Scientist: The target is a bacterial RES family NAD+ phosphorylase, or possibly one domain of it: MRLFRISSLEHLDDLTGLGASYQGGGRWNAPGVPALYFAQAASVAMLEMANYLPSPCLVPRNYRLGVFDVDDDIPIDHWTLHEMPDDWRDFPYPKSTQKRGTDWLIHGQAPLLAVPSTVVPGGLENTVLASPSRLGPETIHLRSAEADIFNPRAFSNTEPQDPA

The starting design is a minibinder of 77 residues: MVEVFRHDGHNIVAFRYRNRRGQRAAVVQVYDDDDDDDVVQLFQVIIFPDGQVQVHPLDASDPGKHDPQEIARILRR

This is the structural model for those sequences.
């Protein structure tokens, strides 16, 4: 299968799970818990980044959309939309999802977990959480790193500015 | 509004805005000390009325070499 991630080129193939989500936590991990975040589709990765920005043009030019090949027989757990806590979409990230994801990262068996993405309605597309300790380095590899992630024509008008 | 400053030897570019909830926010680019074209850290900051700050990394693989909480506190002013 293919998984997707946006990062600087320097860190794109860093699969330690010791990055910013380790330091400050993510939606599905408490601070101090190693975790990797992927998207199940390239468009989901792009929407997840763009949804938190006033403009996608603020993505730096040294950033890449990473395409990862993962073994087809790799175990993957699935949590469905109706299994989500009521507050699962909240920001700042709720303790409910951080606790549940942390429990899976520490005590789970599968290397991958598919959860609903907050940027796609109806649980139709997933974010994929990975356990760095259970995800074997031979099971995943970086296939490509795509530049110019956002089409400038899709965002061709003046970018939002702080109004005077 | 774009704010540019130095912090701990790095050029910082902060794009300030109000998000759709009306909260003060910024997208922060931390530039490499040795390469002015490379952003080595990218994160969002939310600044609450009580002075608390929230940092949302936009690059989860960033090893956290630069203290985004300290930069966020500078932007809180």
């Amino acid at each position: 299968m293919r998984l997707f991630r946006i990062s600087s080129l320097e860190h794109l193939d860093d699969l330690t799970g010791l990055g910013a989500s380790y330091q400050g936590g993510g939606r599905w991990n408490a601070p101090g818990v190693p975790a990797l975040y992927f998207a199940q589709a390239a468009s989901v990765a792009m929407l997840e980044m763009a949804n938190y920005l006033p403009s996608p043009c603020l993505v730096p030019r040294n950033y890449r959309l990473g395409v990862f090949d993962v073994d087809d027989d790799i175990p993957i757990d699935h949590w469905t939309l109706h299994e989500m806590p009521d507050d699962w979409r909240d920001f700042p990230y709720p303790k409910s999802t951080q606790k549940r994801g942390t429990d899976w990262l520490i005590h789970g068996q599968a290397p991958l977990l598919a959860v609903p993405s907050t940027v796609v309605p109806g649980g139709l597309e997933n974010t994929v959480l990975a356990s760095p300790s259970r995800l074997g380095p031979e099971t995943i590899h970086l296939r490509s790193a795509e530049a110019d992630i956002f089409n400038p024509r899709a965002f061709s008008n003046t970018e939002p500015q702080d109004p005077a | 509004m774009v704010e540019v400053f130095r912090h701990d030897g790095h050029n910082i570019v902060a794009f300030r805005y109000r998000n759709r909830r009306g909260q003060r926010a910024a997208v922060v680019q931390v530039y490499d000390d040795d390469d002015d074209d490379d952003v080595v850290q990218l994160f969002q900051v939310i600044i609450f009325p009580d002075g608390q700050v929230q940092v949302h990394p936009l690059d989860a693989s960033d090893p956290g070499k630069h203290d985004p909480q300290e930069i966020a506190r500078i932007l809180r002013r």

How does it sit?

Colleague: All the structures and outcomes here are computed predictions of the interface, not measurements. The binder's strands lie across target Y52, L53, P54, L58, P60 and Y63, and reach the target's F91 to Y93 loop. A binder loop, residues 58 to 63, meets target S7, H11 and A20.

Scientist: What does L42F/D62E do to the binder?

Colleague: The modelled interaction gets stronger, making this candidate the incumbent, the design that further edits build on. Binder L42 touches target P60 and Y63, while F42 also reaches M49, L53, L58 and V59, probably filling that hydrophobic patch better. Binder E62 keeps the backbone hydrogen bond to target A20, and its loop gains others to target S21 and Q23. Either edit could contribute.

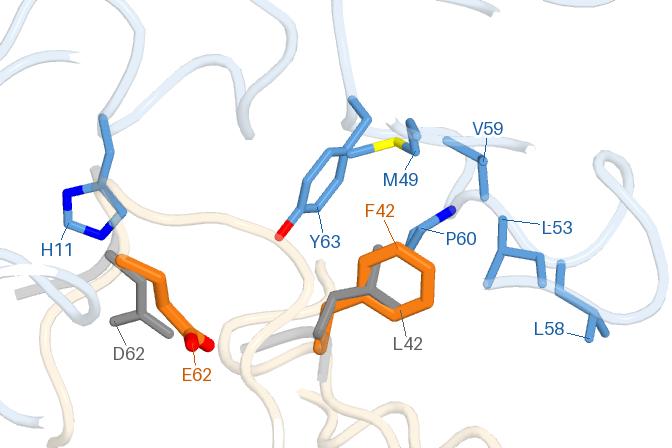
L42F/D62E, with old side chains in gray, new ones in orange, and target residues including H11, M49, L53 and Y63 in blue. Throughout, dashed lines are the polar contacts of just the one model drawn; some don't hold up in repeat predictions, and the text doesn't count them.

Scientist: And R21F/D59E?

Colleague: That makes the modelled interaction much weaker. Binder D59 hydrogen bonds to target S7 and Y63, but the longer E59 holds only Y63, and its neighbours lose bonds to target S7, A20 and S21. The extra length may unsettle the loop, though binder position 21 also loses a glancing contact with target F91.

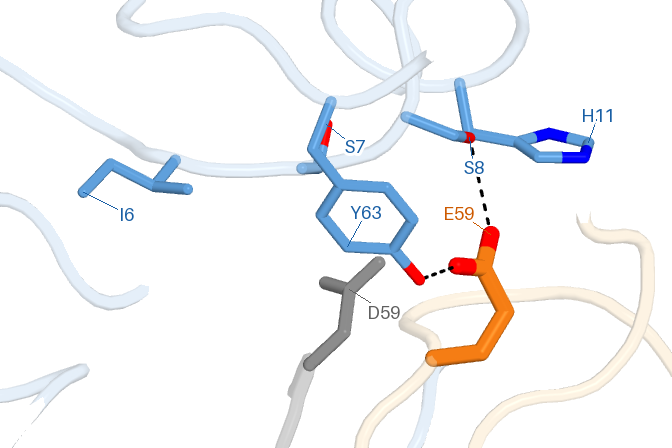
D59E beside target S7, S8, H11 and Y63.

Scientist: How does A60P fare?

Colleague: It strengthens the modelled interaction and is kept. Proline preserves alanine's backbone bonds to target A20 and S21, adds another to S21 and rests against target Y37. Its ring may steady the loop in a suitable shape. Binder S61 also switches its hydrogen bond from target S7 to R5.

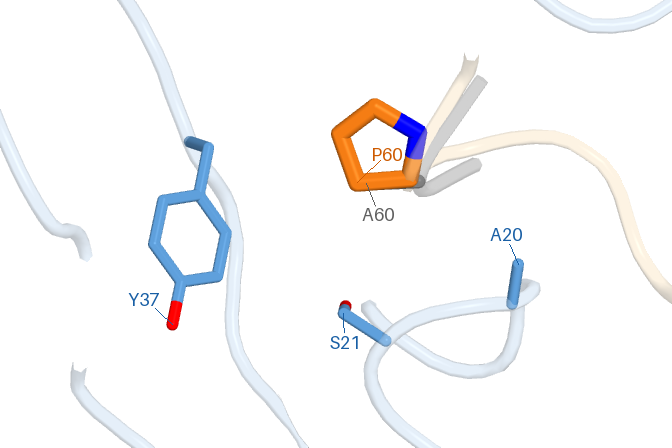
A60P with target A20, S21 and Y37.

Scientist: What about Y17E/R21A?

Colleague: The modelled interaction weakens, so the incumbent stays. Binder position 17 still touches target P54, and position 21 has no stable contact either way, but binder Q44 loses its bond to the backbone of target Y52. A charged glutamate may suit the proline's surface less than an aromatic ring does.

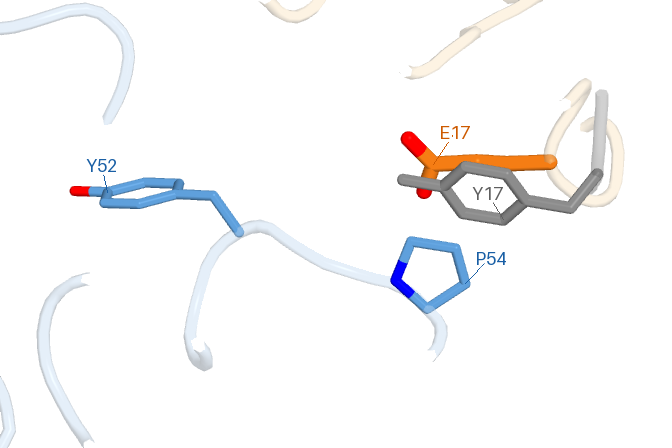
Y17E near target Y52 and P54.

Scientist: What comes of Q29K/P60I?

Colleague: A much weaker modelled interaction. Binder K29 retains the bond to the backbone of target L58. Binder I60 still meets target A20, S21 and Y37, but lacks proline's extra bond to S21. Lost rigidity or the new charge may matter, since the contacts change little for so large a drop.

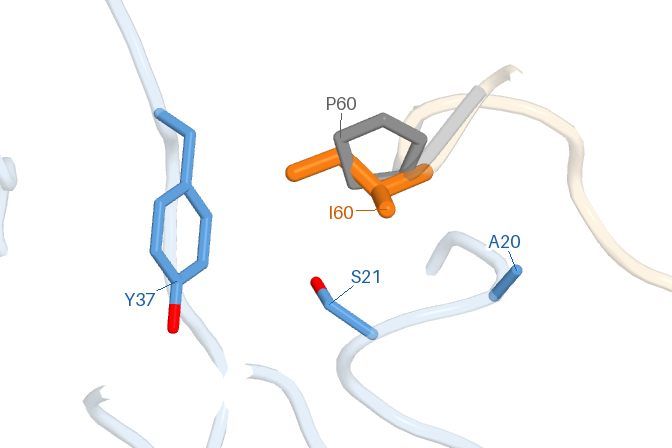
P60I beside target A20, S21 and Y37.

Scientist: And with Q44L/G64Y?

Colleague: The modelled interaction grows stronger, and both edits carry forward. Binder position 44 trades its bond to the backbone of target Y52 for nonpolar contact with Y52 and F91, and binder I46 now meets F91 too. Binder Y64 keeps glycine's backbone bond to target Q23 while laying a side chain against A20 and Q23. Both plausibly bury more surface.

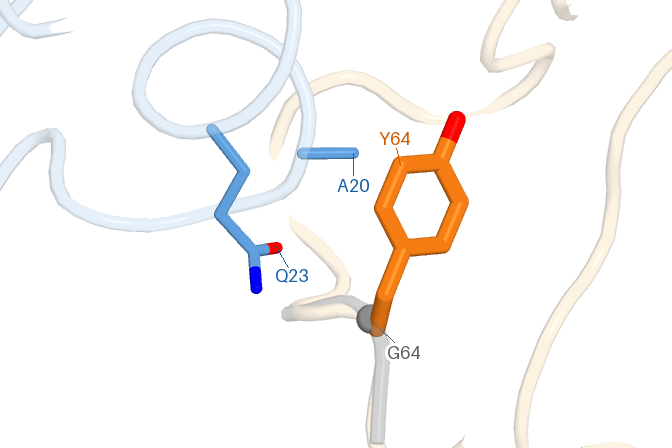
G64Y with target A20 and Q23.

Scientist: How about V39I/Q54T?

Colleague: This candidate's modelled interaction is weaker. Binder I39 keeps contact with target P60 and adds Y63, but loses valine's backbone bond to target N62, which may be the cost. Binder T54 touches target P92 just as glutamine does.

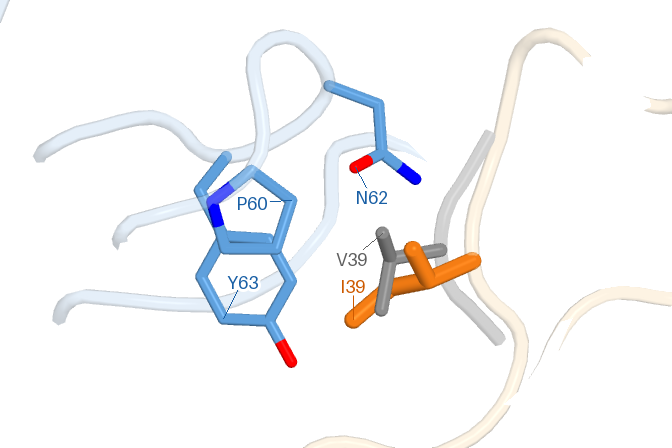
V39I near target P60, N62 and Y63.

Scientist: What does S61W do?

Colleague: It weakens the modelled interaction greatly. Serine's hydrogen bond to target R5 gives way to contacts with target R5, L15, L36, Y37 and F38, plus a bond to the Y37 backbone. Elsewhere, binder I46 leaves target F91. The added contacts don't explain the drop; perhaps the bulky ring strains the binder's fit.

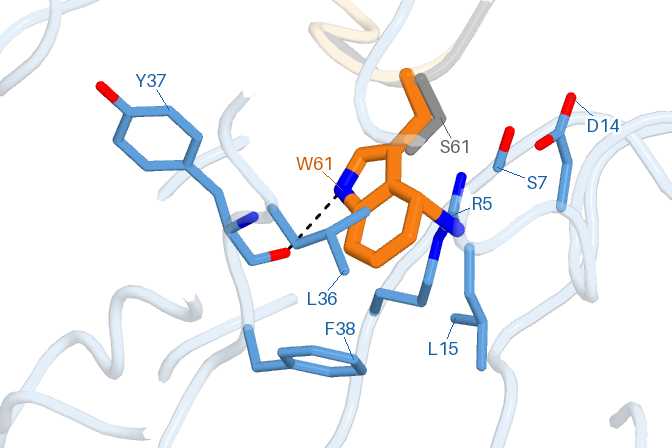
S61W among target R5, L15, L36, Y37 and F38.

Scientist: And F42Y/D59N?

Colleague: The modelled interaction gets weaker. Binder Y42 bonds to the backbone of target L58 but gives up nonpolar contact with L53, L58 and V59, suggesting that a hydroxyl fits this patch poorly. Binder N59 keeps aspartate's bonds to target S7 and Y63, without the charge. Binder E62 also ends up near the like-charged target E10, and binder P60 leaves target Y37.

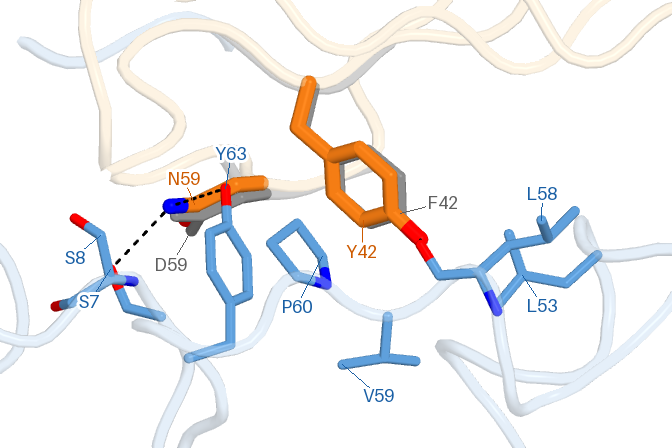
F42Y/D59N with target S7, L53, L58, V59 and Y63.

Scientist: What happens with M1L/Y17W/R21G/Q29G?

Colleague: The modelled interaction becomes far weaker. In the incumbent, binder Y17, R21 and Q29 bond to the backbone of target Y52, F91 and L58 respectively, while binder M1 has no stable partner. The candidate can't be placed reliably, so its contacts are unknown. The glycines might loosen the fold, particularly in the strand at 29.

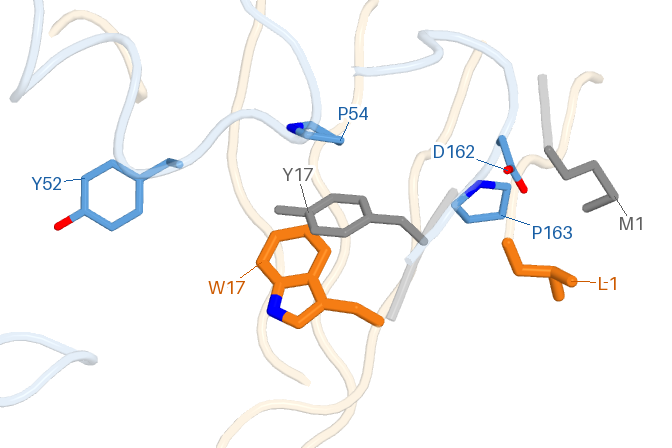
Y17W/M1L with target Y52, P54, D162 and P163.

Scientist: How does Q54F/L58Y compare?

Colleague: Its modelled interaction is stronger, and it becomes the incumbent. Binder Q54 touches only target P92, whereas F54 spans F91, P92 and Y93, a ring-rich loop likely to welcome another ring. Binder Y58 keeps leucine's contacts with target Y52 and L53, adds M49 and bonds to the Y52 backbone. Binder Y17 loses its own bond there, and binder D59 its bond to target Y63.

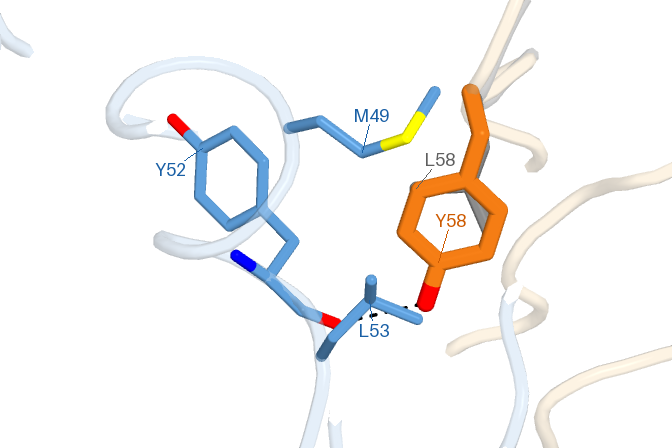
L58Y beside target M49, Y52 and L53.

Scientist: What about Y17F/R20P/F42W/D59L?

Colleague: Together they weaken the modelled interaction. Binder W42 gains target M49 but loses L58. Binder L59 lies against target I6, S7 and Y63 without aspartate's hydrogen bond to S7, although binder E62 picks one up. Binder F17 still touches target P54, and position 20 stays unengaged, so 42 and 59 seem the likelier causes.

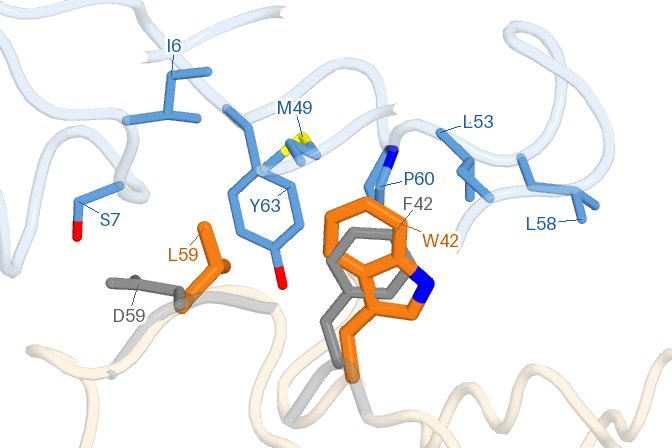
F42W/D59L with target I6, S7, M49, L58 and Y63.

Scientist: And Y58N?

Colleague: The modelled interaction comes out weaker. Asparagine only grazes target M49, Y52 and L53, and tyrosine's bond to the Y52 backbone disappears. This lone edit suggests that the position needs enough reach and nonpolar surface to cover that helix.

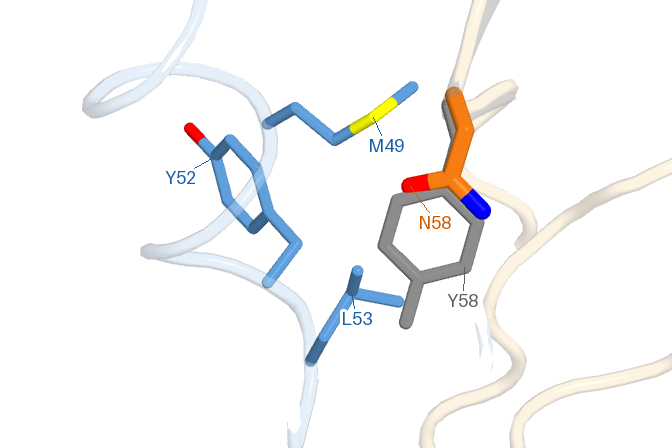
Y58N near target M49, Y52 and L53.

Scientist: What does F42Y/D59V give?

Colleague: A far weaker modelled interaction. Binder Y42 again exchanges nonpolar contact with target L53, L58 and V59 for a bond to the L58 backbone. Binder V59 touches target I6, S7 and Y63 but loses the S7 hydrogen bond, and binder L44 leaves target F91. Polarity seems misplaced at both edited sites.

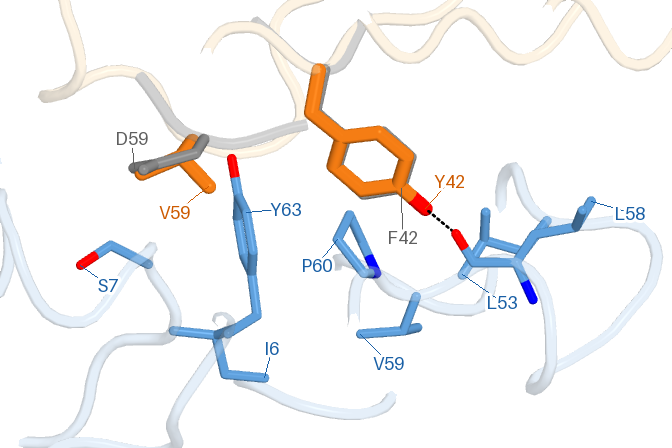
F42Y/D59V with target I6, S7, L53, L58 and Y63.

Scientist: How about Y17F/Q29H/D38V/Q41D?

Colleague: The modelled interaction strengthens, so all four join the incumbent. Binder H29 keeps the bond to the backbone of target L58 and adds contact with target P60. Binder F17 stays on target P54, V38 mostly withdraws from target N62, and position 41 remains without a stable partner. Farther off, binder D59 leaves target Y63, touches I6 and forms a salt bridge with R5, which also bonds to the backbone of binder S61. No single edit can take the credit.

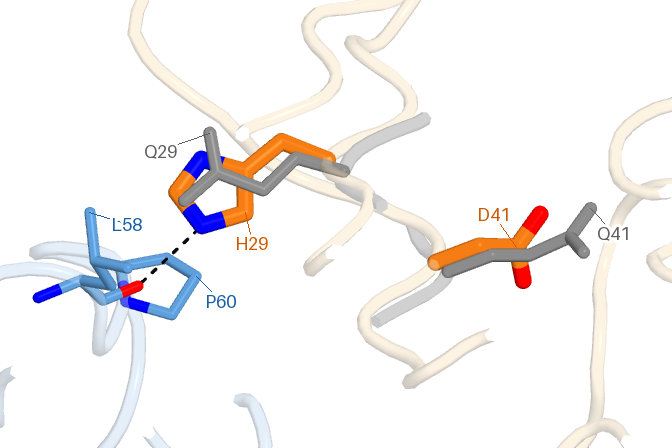
Q29H/Q41D with target L58 and P60.

Scientist: And D59R/Y64R?

Colleague: The modelled interaction gets much weaker. Binder R59 touches only target Y63, losing I6, the S7 hydrogen bond and the R5 salt bridge. A positive charge near that arginine is probably unwelcome. Binder R64 still lies against target A20 and Q23, but its backbone bond to Q23 is gone.

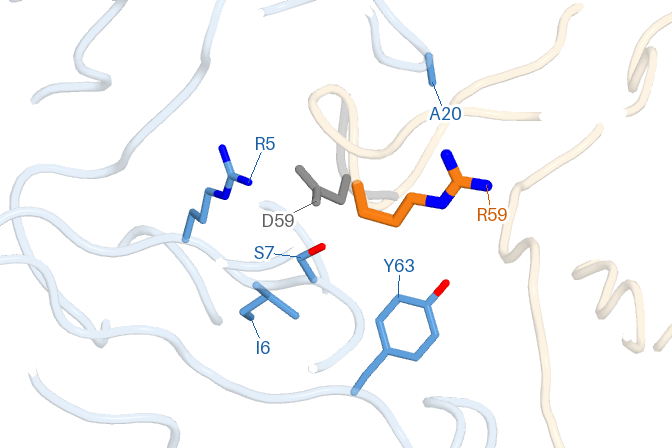
D59R with target R5, I6, S7 and Y63.

Scientist: What does F15Y change?

Colleague: The modelled interaction is about the same, and the incumbent keeps F15. Either ring rests on target L58, and the hydroxyl finds no new target partner.

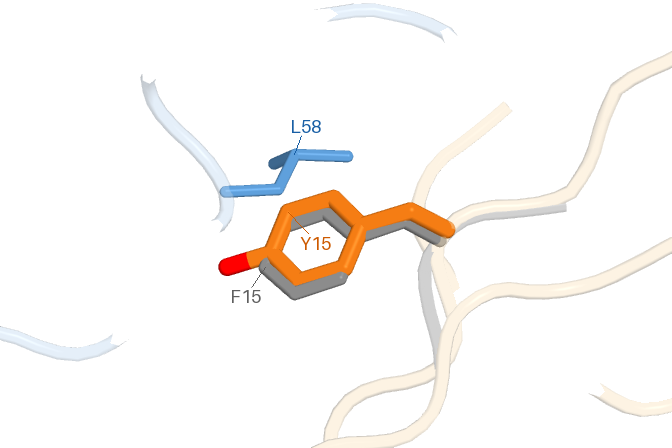
F15Y beside target L58.

Scientist: And R20I/V39E/P57A/P60D?

Colleague: They leave the modelled interaction far weaker. Binder E39 loses the backbone bond to target N62, A57 scarcely reaches target A20, and D60 lacks proline's extra bond to target S21. Binder position 20 still has no stable contact. Removing both prolines may slacken the loop, but the effects can't be separated.

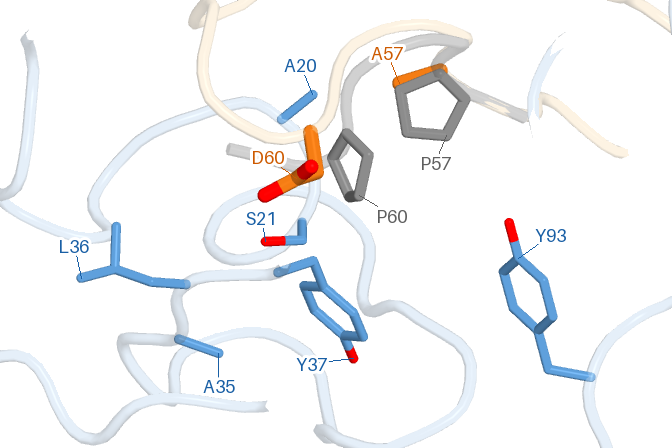
P60D/P57A with target A20, S21, Y37 and Y93.

Scientist: Which design is best overall?

Colleague: The one carrying Y17F/Q29H/D38V/Q41D/L42F/Q44L/Q54F/L58Y/A60P/D62E/G64Y. Its modelled interaction is far stronger than the starting design's, and its interface is predicted with confidence. Its sequence is: MVEVFRHDGHNIVAFRFRNRRGQRAAVVHVYDDDDDDVVVDFFLVIIFPDGQVFVHPYDPSEPYKHDPQEIARILRR

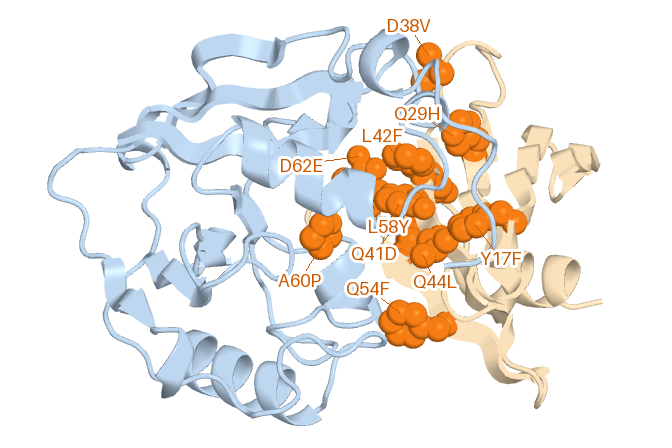
The final complex, with the target in pale blue, the binder in pale orange and side chains that differ from the start as orange spheres.

Scientist: So what does this target want from a binder?

Colleague: The predictions favor nonpolar cover for its hydrophobic surfaces: binder F42 in the patch around target M49, L53 and Y63, binder L44 against target Y52 and F91, and binder F54 on the target's F91 to Y93 loop. Binder Y58 and H29 pair ring contacts with hydrogen bonds to the target's backbone.

They also favor a closely fitted binder loop, with P60 on target A20, S21 and Y37, a short acidic D59 by target R5 and S7, a small S61, E62 bonding to target S7, S8 and Y63, and Y64 over target A20 and Q23. Single edits support the choices at binder 58, 60 and 61; the rest are inferred from combinations.

They disfavor great bulk at binder 61 and a short polar side chain at 58. Less certainly, they argue against tyrosine or tryptophan at 42, and against replacing binder V39, D59 or P60.